# Fitting an antibody to a charged face of a glutaredoxin

How does an antibody grip a surface where greasy side chains sit among charges of both signs? Covering the nonpolar patches can favor binding, but burying a charge without a partner costs energy. That is the problem posed by this site on a glutaredoxin family protein from Actinomycetes.

Target sequence: MVEITLIAKPGCHLCDEARPIVERVVAGFDGVAMTEVSILDDPALEARWADDIPVVLIDGRPHSSWRVDPEKLADRIRSRLTA

Starting antibody Fv: VH: EVQLQESGPSLVKPSQTLSLTCSVTGDSVTSGYSSWIRKFPGNKLEYMGYIDYDGSTRYHPSLKSRISITRDTSKNQYYLQLNSVTTEDTATYYCARLGGSYWGQGTSVTVSS VL: DIVLTQSPATLSVTPGDSVSLSCRASQSVLGFLHWYQQKSHESPRLLIKYADILESGIPSRFSGSGSGTDFTLSINSVETEDFGMYFCQQVLRFPYTFGGGTKLEIK

The two are predicted to dock like this:
Amino acid sequence: MVEITLIAKPGCHLCDEARPIVERVVAGFDGVAMTEVSILDDPALEARWADDIPVVLIDGRPHSSWRVDPEKLADRIRSRLTA
Amino acid sequence: EVQLQESGPSLVKPSQTLSLTCSVTGDSVTSGYSSWIRKFPGNKLEYMGYIDYDGSTRYHPSLKSRISITRDTSKNQYYLQLNSVTTEDTATYYCARLGGSYWGQGTSVTVSS
Amino acid sequence: DIVLTQSPATLSVTPGDSVSLSCRASQSVLGFLHWYQQKSHESPRLLIKYADILESGIPSRFSGSGSGTDFTLSINSVETEDFGMYFCQQVLRFPYTFGGGTKLEIK
């Protein structure tokens, strides 16, 4: 199971643009779970990521910030699923 | 509202450089993708490349040696430069932004001696 | 490059008919497919993004569906202003290729 985390906050325009892209990529694979977390709900996430949101983590590791390239995300997920 | 308008020559001789300008109003040229797309005779569309908000570019592999996409943020414009043109570069050229949400009217370019 | 094959090449209909246009990709593009309309002497107009999201300002008679390799644009009750060319574009893998188009024309 590959875990995709979108780190965001309410009212973030870049986050709203990234969310449908991440959702469409994740929907194309079996064995992938997606969660979204808000920096407003976790002071540690805010301290680490507030200037970088939206952040995509793959199995807890940083993959991208600000904008999501669906090709790169899909390729990375596929690589993790075959490892 | 966001508007795009292409400008440049309608006739270019073979081996010369085609230079086009896209003028953007209603939005900043740095707030998203800025791309060039062309339509050949026979209704074939080709995505030529783009310049992203951070200035990074990506070009169609068949054009990579001849194409340059640049911008001028003070004029809110972005540009296409296509070197060493041939008659096969005859097309209608469009600027387009934000994933195809906004298109210019198109400018017809003929490459002919 | 990912090849997009659109069918039919031409579709002749009477206003009020409902139609479906097909776009088939040579490999999976997941849900990363856009649909455009281009009328005579106009620039392309984005109708549907990411397979099934209706672009702001586009009439609700347009809808999109599909994923992977098979995609459909549907027009419920074609209106006279809908005649023209329709193109699909994949936006997953660069270069972002287009289909050859379907011409929607009045019977």
């Amino acid at each position: 199971m590959v875990e995709i985390t979108l780190i965001a906050k309410p009212g973030c325009h870049l986050c709203d643009e990234a969310r449908p892209i991440v959702e469409r990529v994740v929907a194309g694979f079996d064995g992938v779970a997606m969660t979204e977390v808000s920096i407003l709900d976790d002071p540690a996430l805010e301290a680490r990521w507030a200037d970088d949101i939206p952040v995509v983590l793959i199995d807890g590791r940083p993959h991208s910030s600000w904008r999501v390239d669906p090709e790169k995300l899909a390729d990375r997920i596929r690589s993790r699923l075959t490892a | 509202e966001v508007q795009l308008q292409e400008s440049g020559p309608s006739l270019v001789k073979p081996s010369q450089t085609l230079s086009l300008t896209c003028s953007v109003t209603g939005d900043s040229v740095t707030s998203g993708y800025s791309s060039w797309i062309r339509k050949f005779p026979g209704n074939k569309l080709e995505y030529m490349g783009y310049i992203d908000y951070d200035g990074s570019t990506r070009y169609h592999p068949s054009l990579k040696s001849r194409i340059s996409i640049t911008r001028d943020t003070s004029k809110n414009q972005y540009y296409l430069q296509l070197n060493s043109v041939t008659t096969e570069d005859t097309a209608t050229y469009y600027c387009a932004r934000l994933g195809g949400s906004y298109w210019g009217q198109g400018t017809s370019v003929t490459v002919s001696s | 490059d990912i090849v997009l094959t659109q069918s039919p090449a031409t579709l002749s209909v009477t206003p009020g008919d409902s139609v479906s246009l097909s776009c088939r990709a040579s490999q999976s593009v997941l849900g990363f497919l856009h649909w455009y309309q281009q009328k005579s002497h106009e620039s392309p107009r984005l109708l549907i993004k990411y397979a099934d999201i209706l672009e702001s300002g586009i009439p609700s008679r347009f809808s999109g569906s599909g994923s992977g390799t098979d995609f459909t644009l549907s027009i419920n009750s074609v209106e006279t202003e809908d005649f023209g060319m329709y193109f699909c574009q994949q936006v997953l893998r660069f270069p972002y290729t287009f289909g050859g188009g379907t011409k929607l024309e009045i019977k």

Numbering runs sequentially along each chain. Antibody residues are labelled heavy or light, and all others belong to the target. Every structure and every effect on binding here comes from a computer model's assessment of the interface, with nothing measured.

The target presents one helical stretch bearing Glu17, Pro20, Ile21, Arg24 and Val25, another bearing Pro70, Glu71 and Asp75, and a loop with Arg67 and Asp69. The starting antibody is our working design until a candidate improves on it.

## Heavy Leu98Arg and light Phe94Arg

What happens when arginine replaces a hydrophobic residue in both CDR-H3 and CDR-L3?

Prediction: The candidate binds more tightly. Heavy Leu98 has no lasting target contact, whereas arginine forms a salt bridge with Glu17. Light Phe94 only grazes Glu71, whereas arginine pairs with Asp69 and Glu71. Positive charge plausibly suits these acidic spots, though the credit cannot be divided. Both mutations enter the working design.

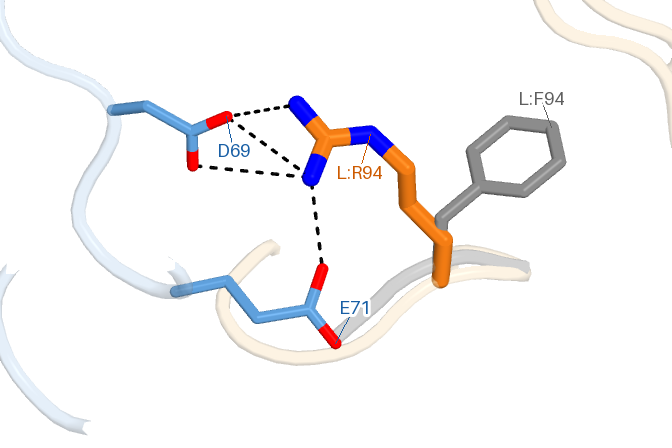
Light Phe94Arg beside target Asp69 and Glu71, with the old side chain gray, the new one orange and target residues blue. These views use one predicted model apiece and draw its polar contacts as dashes; a bond that most other predictions lack is treated as absent in the text.

## Heavy Ser31Asn and light Leu30Thr

How do asparagine in CDR-H1 and threonine in CDR-L1 fare?

Prediction: They greatly destabilize the complex. Heavy Ser31 makes a backbone hydrogen bond to Arg67, and light Leu30 brushes Arg24, Val25, Gly28 and Ala74. The model cannot place the candidate reliably, so there are no new contacts to explain the loss. Neither mutation stays.

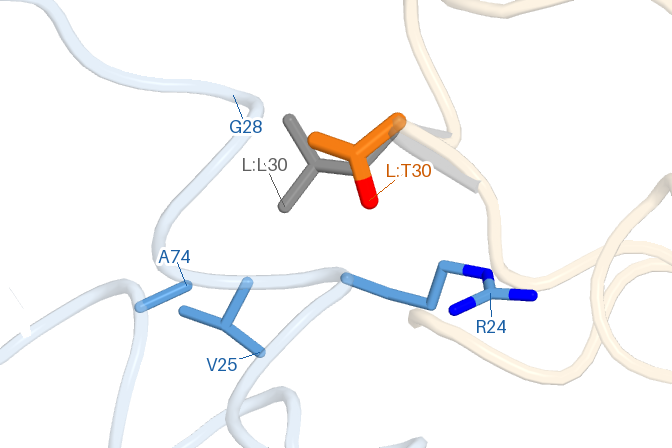
Light Leu30Thr overlaid on the earlier pose, near target Arg24, Val25, Gly28 and Ala74.

## Light Phe32Leu and light Asp52Ser

What if CDR-L1 gives up a ring and CDR-L2 a charge?

Prediction: The pair stabilizes the complex. Light Phe32 lies against Ile21, Arg24, Val25 and Pro70, while leucine keeps only Arg24 and Pro70. Light residue 52 trades its salt bridge with Arg24 for a hydrogen bond. Meanwhile light Leu30 settles onto Val25, perhaps using room the ring vacates. Both mutations carry forward.

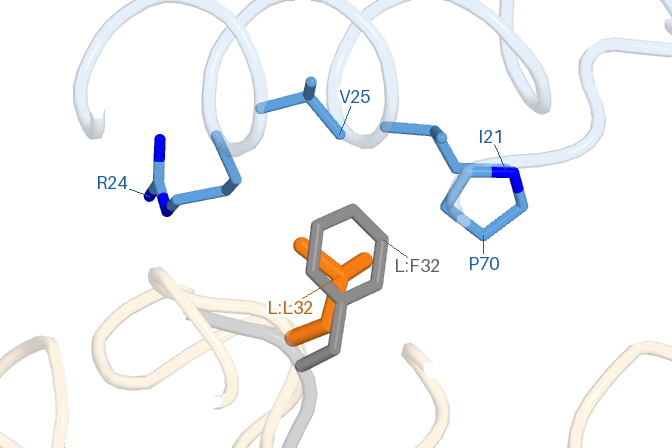
Light Phe32Leu with target Ile21, Arg24, Val25 and Pro70.

## Heavy Tyr53Ile and light Leu32Phe

Suppose the CDR-L1 ring returns while CDR-H2 takes an isoleucine?

Prediction: Binding is much weaker. Heavy Tyr53 rests on Trp66 and Arg67, but isoleucine merely skims Leu14 and Arg67. Light Phe32 regains Ile21 and Val25, while light Leu30 loses Val25 and Gly28, suggesting that these neighbors compete for space. We keep the working design.

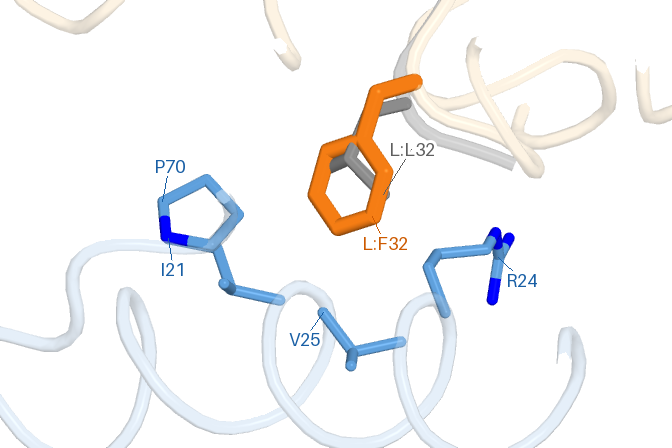
Light Leu32Phe against target Ile21, Arg24, Val25 and Pro70.

## Light Leu30Thr and light Ile53Leu

Does threonine in CDR-L1 go well with a leucine in CDR-L2?

Prediction: The combination hurts badly and is dropped. Light Leu30 covers Val25 and Gly28, and light Ile53 leans on Arg24, but the candidate has no dependable pose. Both candidates carrying light Thr30 fare poorly, hinting that this patch prefers a longer, greasier side chain, although neither isolates that mutation.

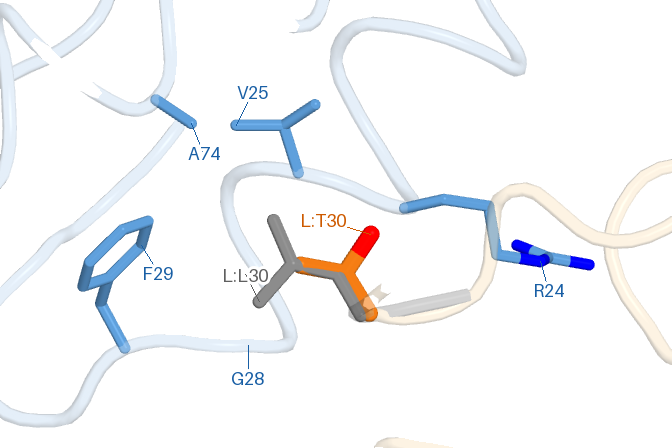
Light Leu30Thr overlaid on the earlier pose, near target Val25, Gly28 and Phe29.

## Heavy Asp52Phe and light Arg93Asn

What follows from removing a charge from both CDR-H2 and CDR-L3?

Prediction: The candidate binds more weakly. Heavy Asp52 pairs with Arg67, whereas phenylalanine finds no steady partner. Light Arg93 bridges to Glu71 and Asp75, despite the nearby positive Arg78. Asparagine instead hydrogen-bonds to Arg24 in a different pose. The lost charge pairs probably matter, and the working design stands.

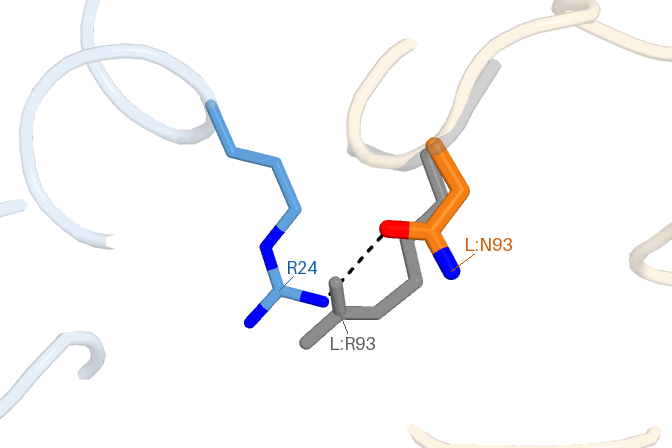
Light Arg93Asn near target Arg24, with the old binder overlaid on the new pose.

## Heavy Tyr33His and light Val91Trp

How about histidine in CDR-H1 with tryptophan in CDR-L3?

Prediction: The complex is strongly destabilized, so we keep neither. Heavy Tyr33 only grazes Arg67, as light Val91 does Pro70. Tryptophan may be too bulky here, but without a trustworthy pose that remains a guess.

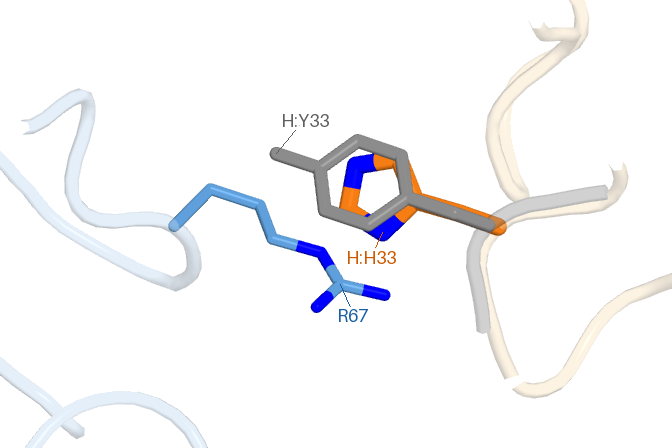
Heavy Tyr33His overlaid on the earlier pose, near target Arg67.

## Heavy Tyr33Asn and light Tyr50Ile

What if CDR-H1 and CDR-L2 each give up a tyrosine?

Prediction: This hurts considerably. Heavy residue 33 loses its faint contact with Arg67. Light Tyr50 spans Pro20, Ile21 and Arg24, with a backbone hydrogen bond to Arg24, while isoleucine retains only the packing on Pro20 and Arg24. The pose shifts, and light Leu32 and Ile53 come off Arg24, so the ring may brace this whole cluster. The working design is unchanged.

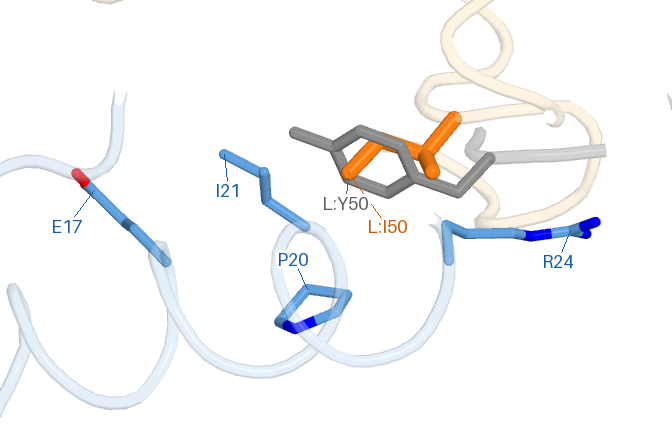
Light Tyr50Ile with target Glu17, Pro20, Ile21 and Arg24.

## Heavy Tyr53Leu and light Leu32Phe

And if the CDR-L1 phenylalanine comes with leucine in CDR-H2?

Prediction: Binding weakens sharply. Heavy Leu53 holds Arg67 but lets go of Trp66. Light Phe32 again adds Ile21 and Val25, as light Leu30 loses Val25. Either the missing tyrosine or the crowding could be responsible, and we retain neither mutation.

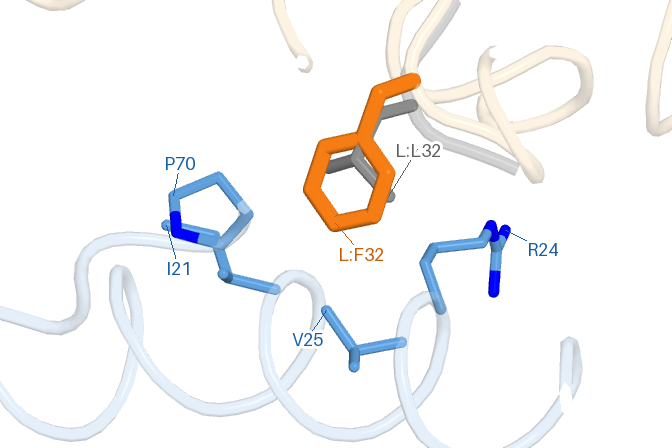
Light Leu32Phe alongside target Ile21, Arg24, Val25 and Pro70.

## Light Leu92Tyr and light Arg93Gly

How does CDR-L3 respond to tyrosine and glycine side by side?

Prediction: The candidate binds far more weakly and is set aside. In a changed pose, light residue 92 leaves Pro70 to lie against Arg24 and make a backbone hydrogen bond with it. Light Gly93 just brushes Arg24. These contacts apparently cannot replace the arginine's salt bridges to Glu71 and Asp75.

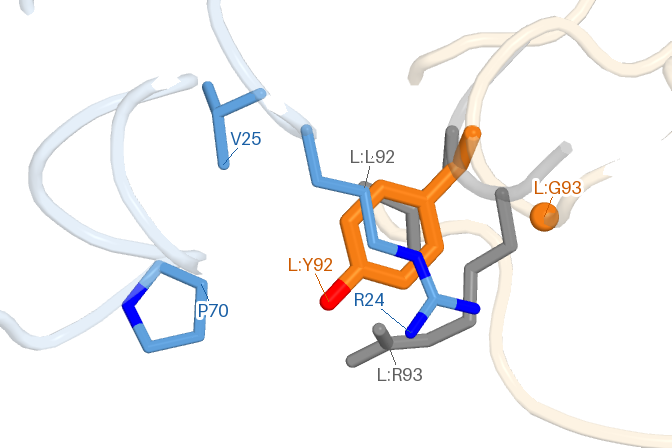
Light Leu92Tyr and Arg93Gly near target Arg24, Val25 and Pro70, with the old binder overlaid on the new pose.

## Light Gly31Tyr and light Arg94Tyr

What does adding tyrosine to both CDR-L1 and CDR-L3 do?

Prediction: It severely destabilizes the complex. Light Gly31 sits at the edge of Arg24, and light Arg94 pairs with Asp69 and Glu71. No convincing pose emerges, but a neutral ring cannot form those salt bridges, which may contribute. The working design remains.

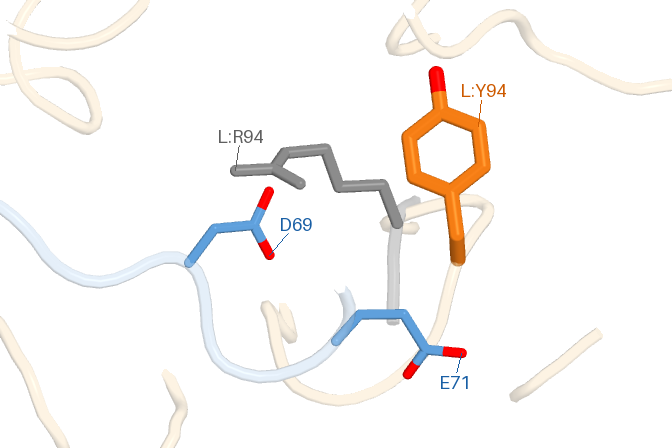
Light Arg94Tyr near target Asp69 and Glu71.

## Heavy Tyr53Glu and light Gly31Ala

What comes of an acid in CDR-H2 and an extra methyl group in CDR-L1?

Prediction: Together they hurt, and neither is kept. Heavy Glu53 adds a salt bridge to Arg67 but loses Trp66, and light Ala31 presses more fully on Arg24 than glycine does. However, heavy Arg98 now lies near the like charge of Arg67, and light Leu30 leaves Gly28. These costs may outweigh the gains.

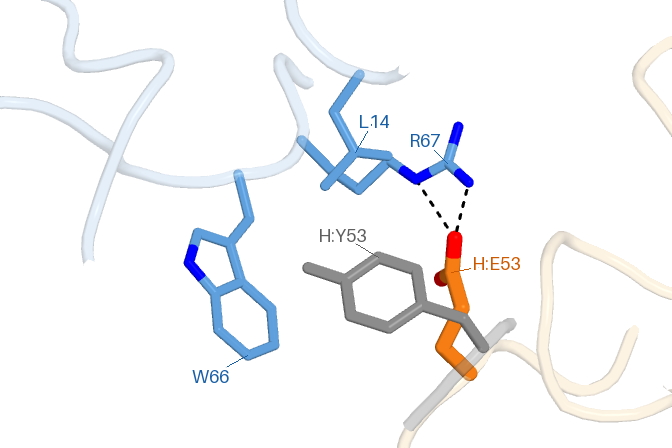
Heavy Tyr53Glu with target Leu14, Trp66 and Arg67.

## Heavy Gly32Ser and heavy Tyr33Glu

How do neighboring serine and glutamate fare in CDR-H1?

Prediction: They help. Heavy Ser32 grazes Arg67 just as glycine does, and heavy Glu33 gives up tyrosine's faint contact there, so direct contacts do not explain the gain. Elsewhere, heavy Ser31 regains its backbone hydrogen bond to Arg67 and light Ile53 reaches Pro20, suggesting a subtle reseating. Both mutations join the working design.

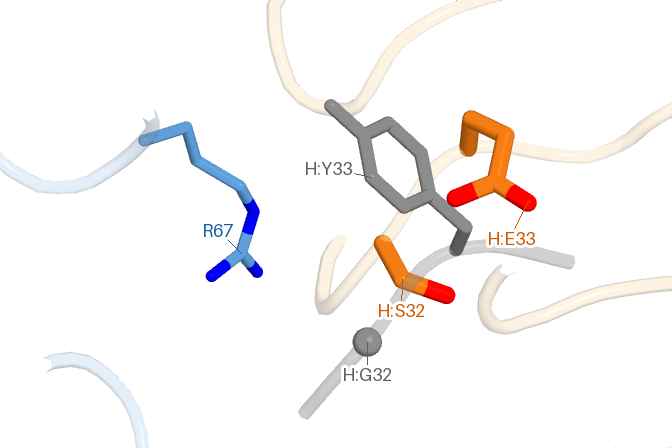
Heavy Gly32Ser and Tyr33Glu near target Arg67.

## Heavy Ser31Gln and light Leu92Arg

What about longer, polar side chains in CDR-H1 and CDR-L3?

Prediction: Binding becomes much weaker. Heavy Ser31 has its backbone bond to Arg67, and light Leu92 covers Pro70. The candidate's placement is uncertain, though a charge may be a poor match for proline's nonpolar ring. We discard both mutations.

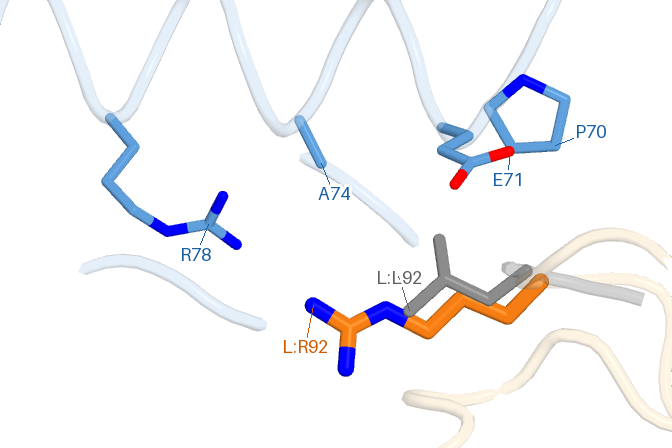
Light Leu92Arg near target Pro70, Glu71, Ala74 and Arg78.

## Light Tyr50Asn and light Ser52Tyr

What if the CDR-L2 tyrosine effectively moves two positions along?

Prediction: The complex is greatly destabilized, with no reliable pose. Light Tyr50 covers Pro20, Ile21 and Arg24, and light Ser52 hydrogen-bonds to Arg24. Asparagine probably cannot supply that broad surface, and the new ring may crowd the site. The working design stays.

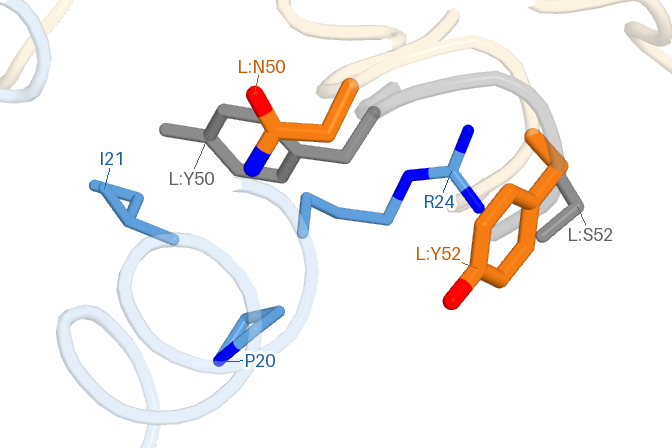
Light Tyr50Asn and Ser52Tyr near target Pro20, Ile21 and Arg24.

## What the target asks of a binder

The best design carries heavy Gly32Ser, Tyr33Glu and Leu98Arg with light Phe32Leu, Asp52Ser and Phe94Arg. It is predicted to bind far more tightly than the start, with a confidently modelled interface.

Final sequence: VH: EVQLQESGPSLVKPSQTLSLTCSVTGDSVTSSESSWIRKFPGNKLEYMGYIDYDGSTRYHPSLKSRISITRDTSKNQYYLQLNSVTTEDTATYYCARRGGSYWGQGTSVTVSS VL: DIVLTQSPATLSVTPGDSVSLSCRASQSVLGLLHWYQQKSHESPRLLIKYASILESGIPSRFSGSGSGTDFTLSINSVETEDFGMYFCQQVLRRPYTFGGGTKLEIK

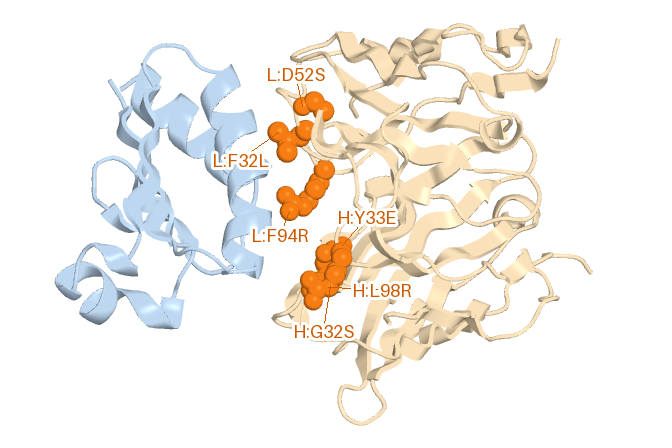
The final complex, with the target pale blue, the binder pale orange and side chains that differ from the start as orange spheres.

The predictions favor arginines facing the target's acids: heavy 98 at Glu17, light 93 at Glu71 and Asp75, and light 94 at Asp69 and Glu71. Some like charges stay close, with light Arg93 near Arg78 and heavy Arg58 near Lys72.

They also favor well-fitted packing around target Arg24: a broad tyrosine at light 50, aliphatic side chains at light 30, 32 and 53, and a small hydrogen-bonding serine at light 52. Light Leu92 covers Pro70, while heavy Tyr53 and the backbone bond from heavy Ser31 hold Arg67.

Since mutations come in pairs, individual preferences remain inferences. Still, the predictions argue against removing the CDR-L3 arginines, replacing light Tyr50 or heavy Tyr53, shortening light Leu30, or crowding it with a ring at light 32.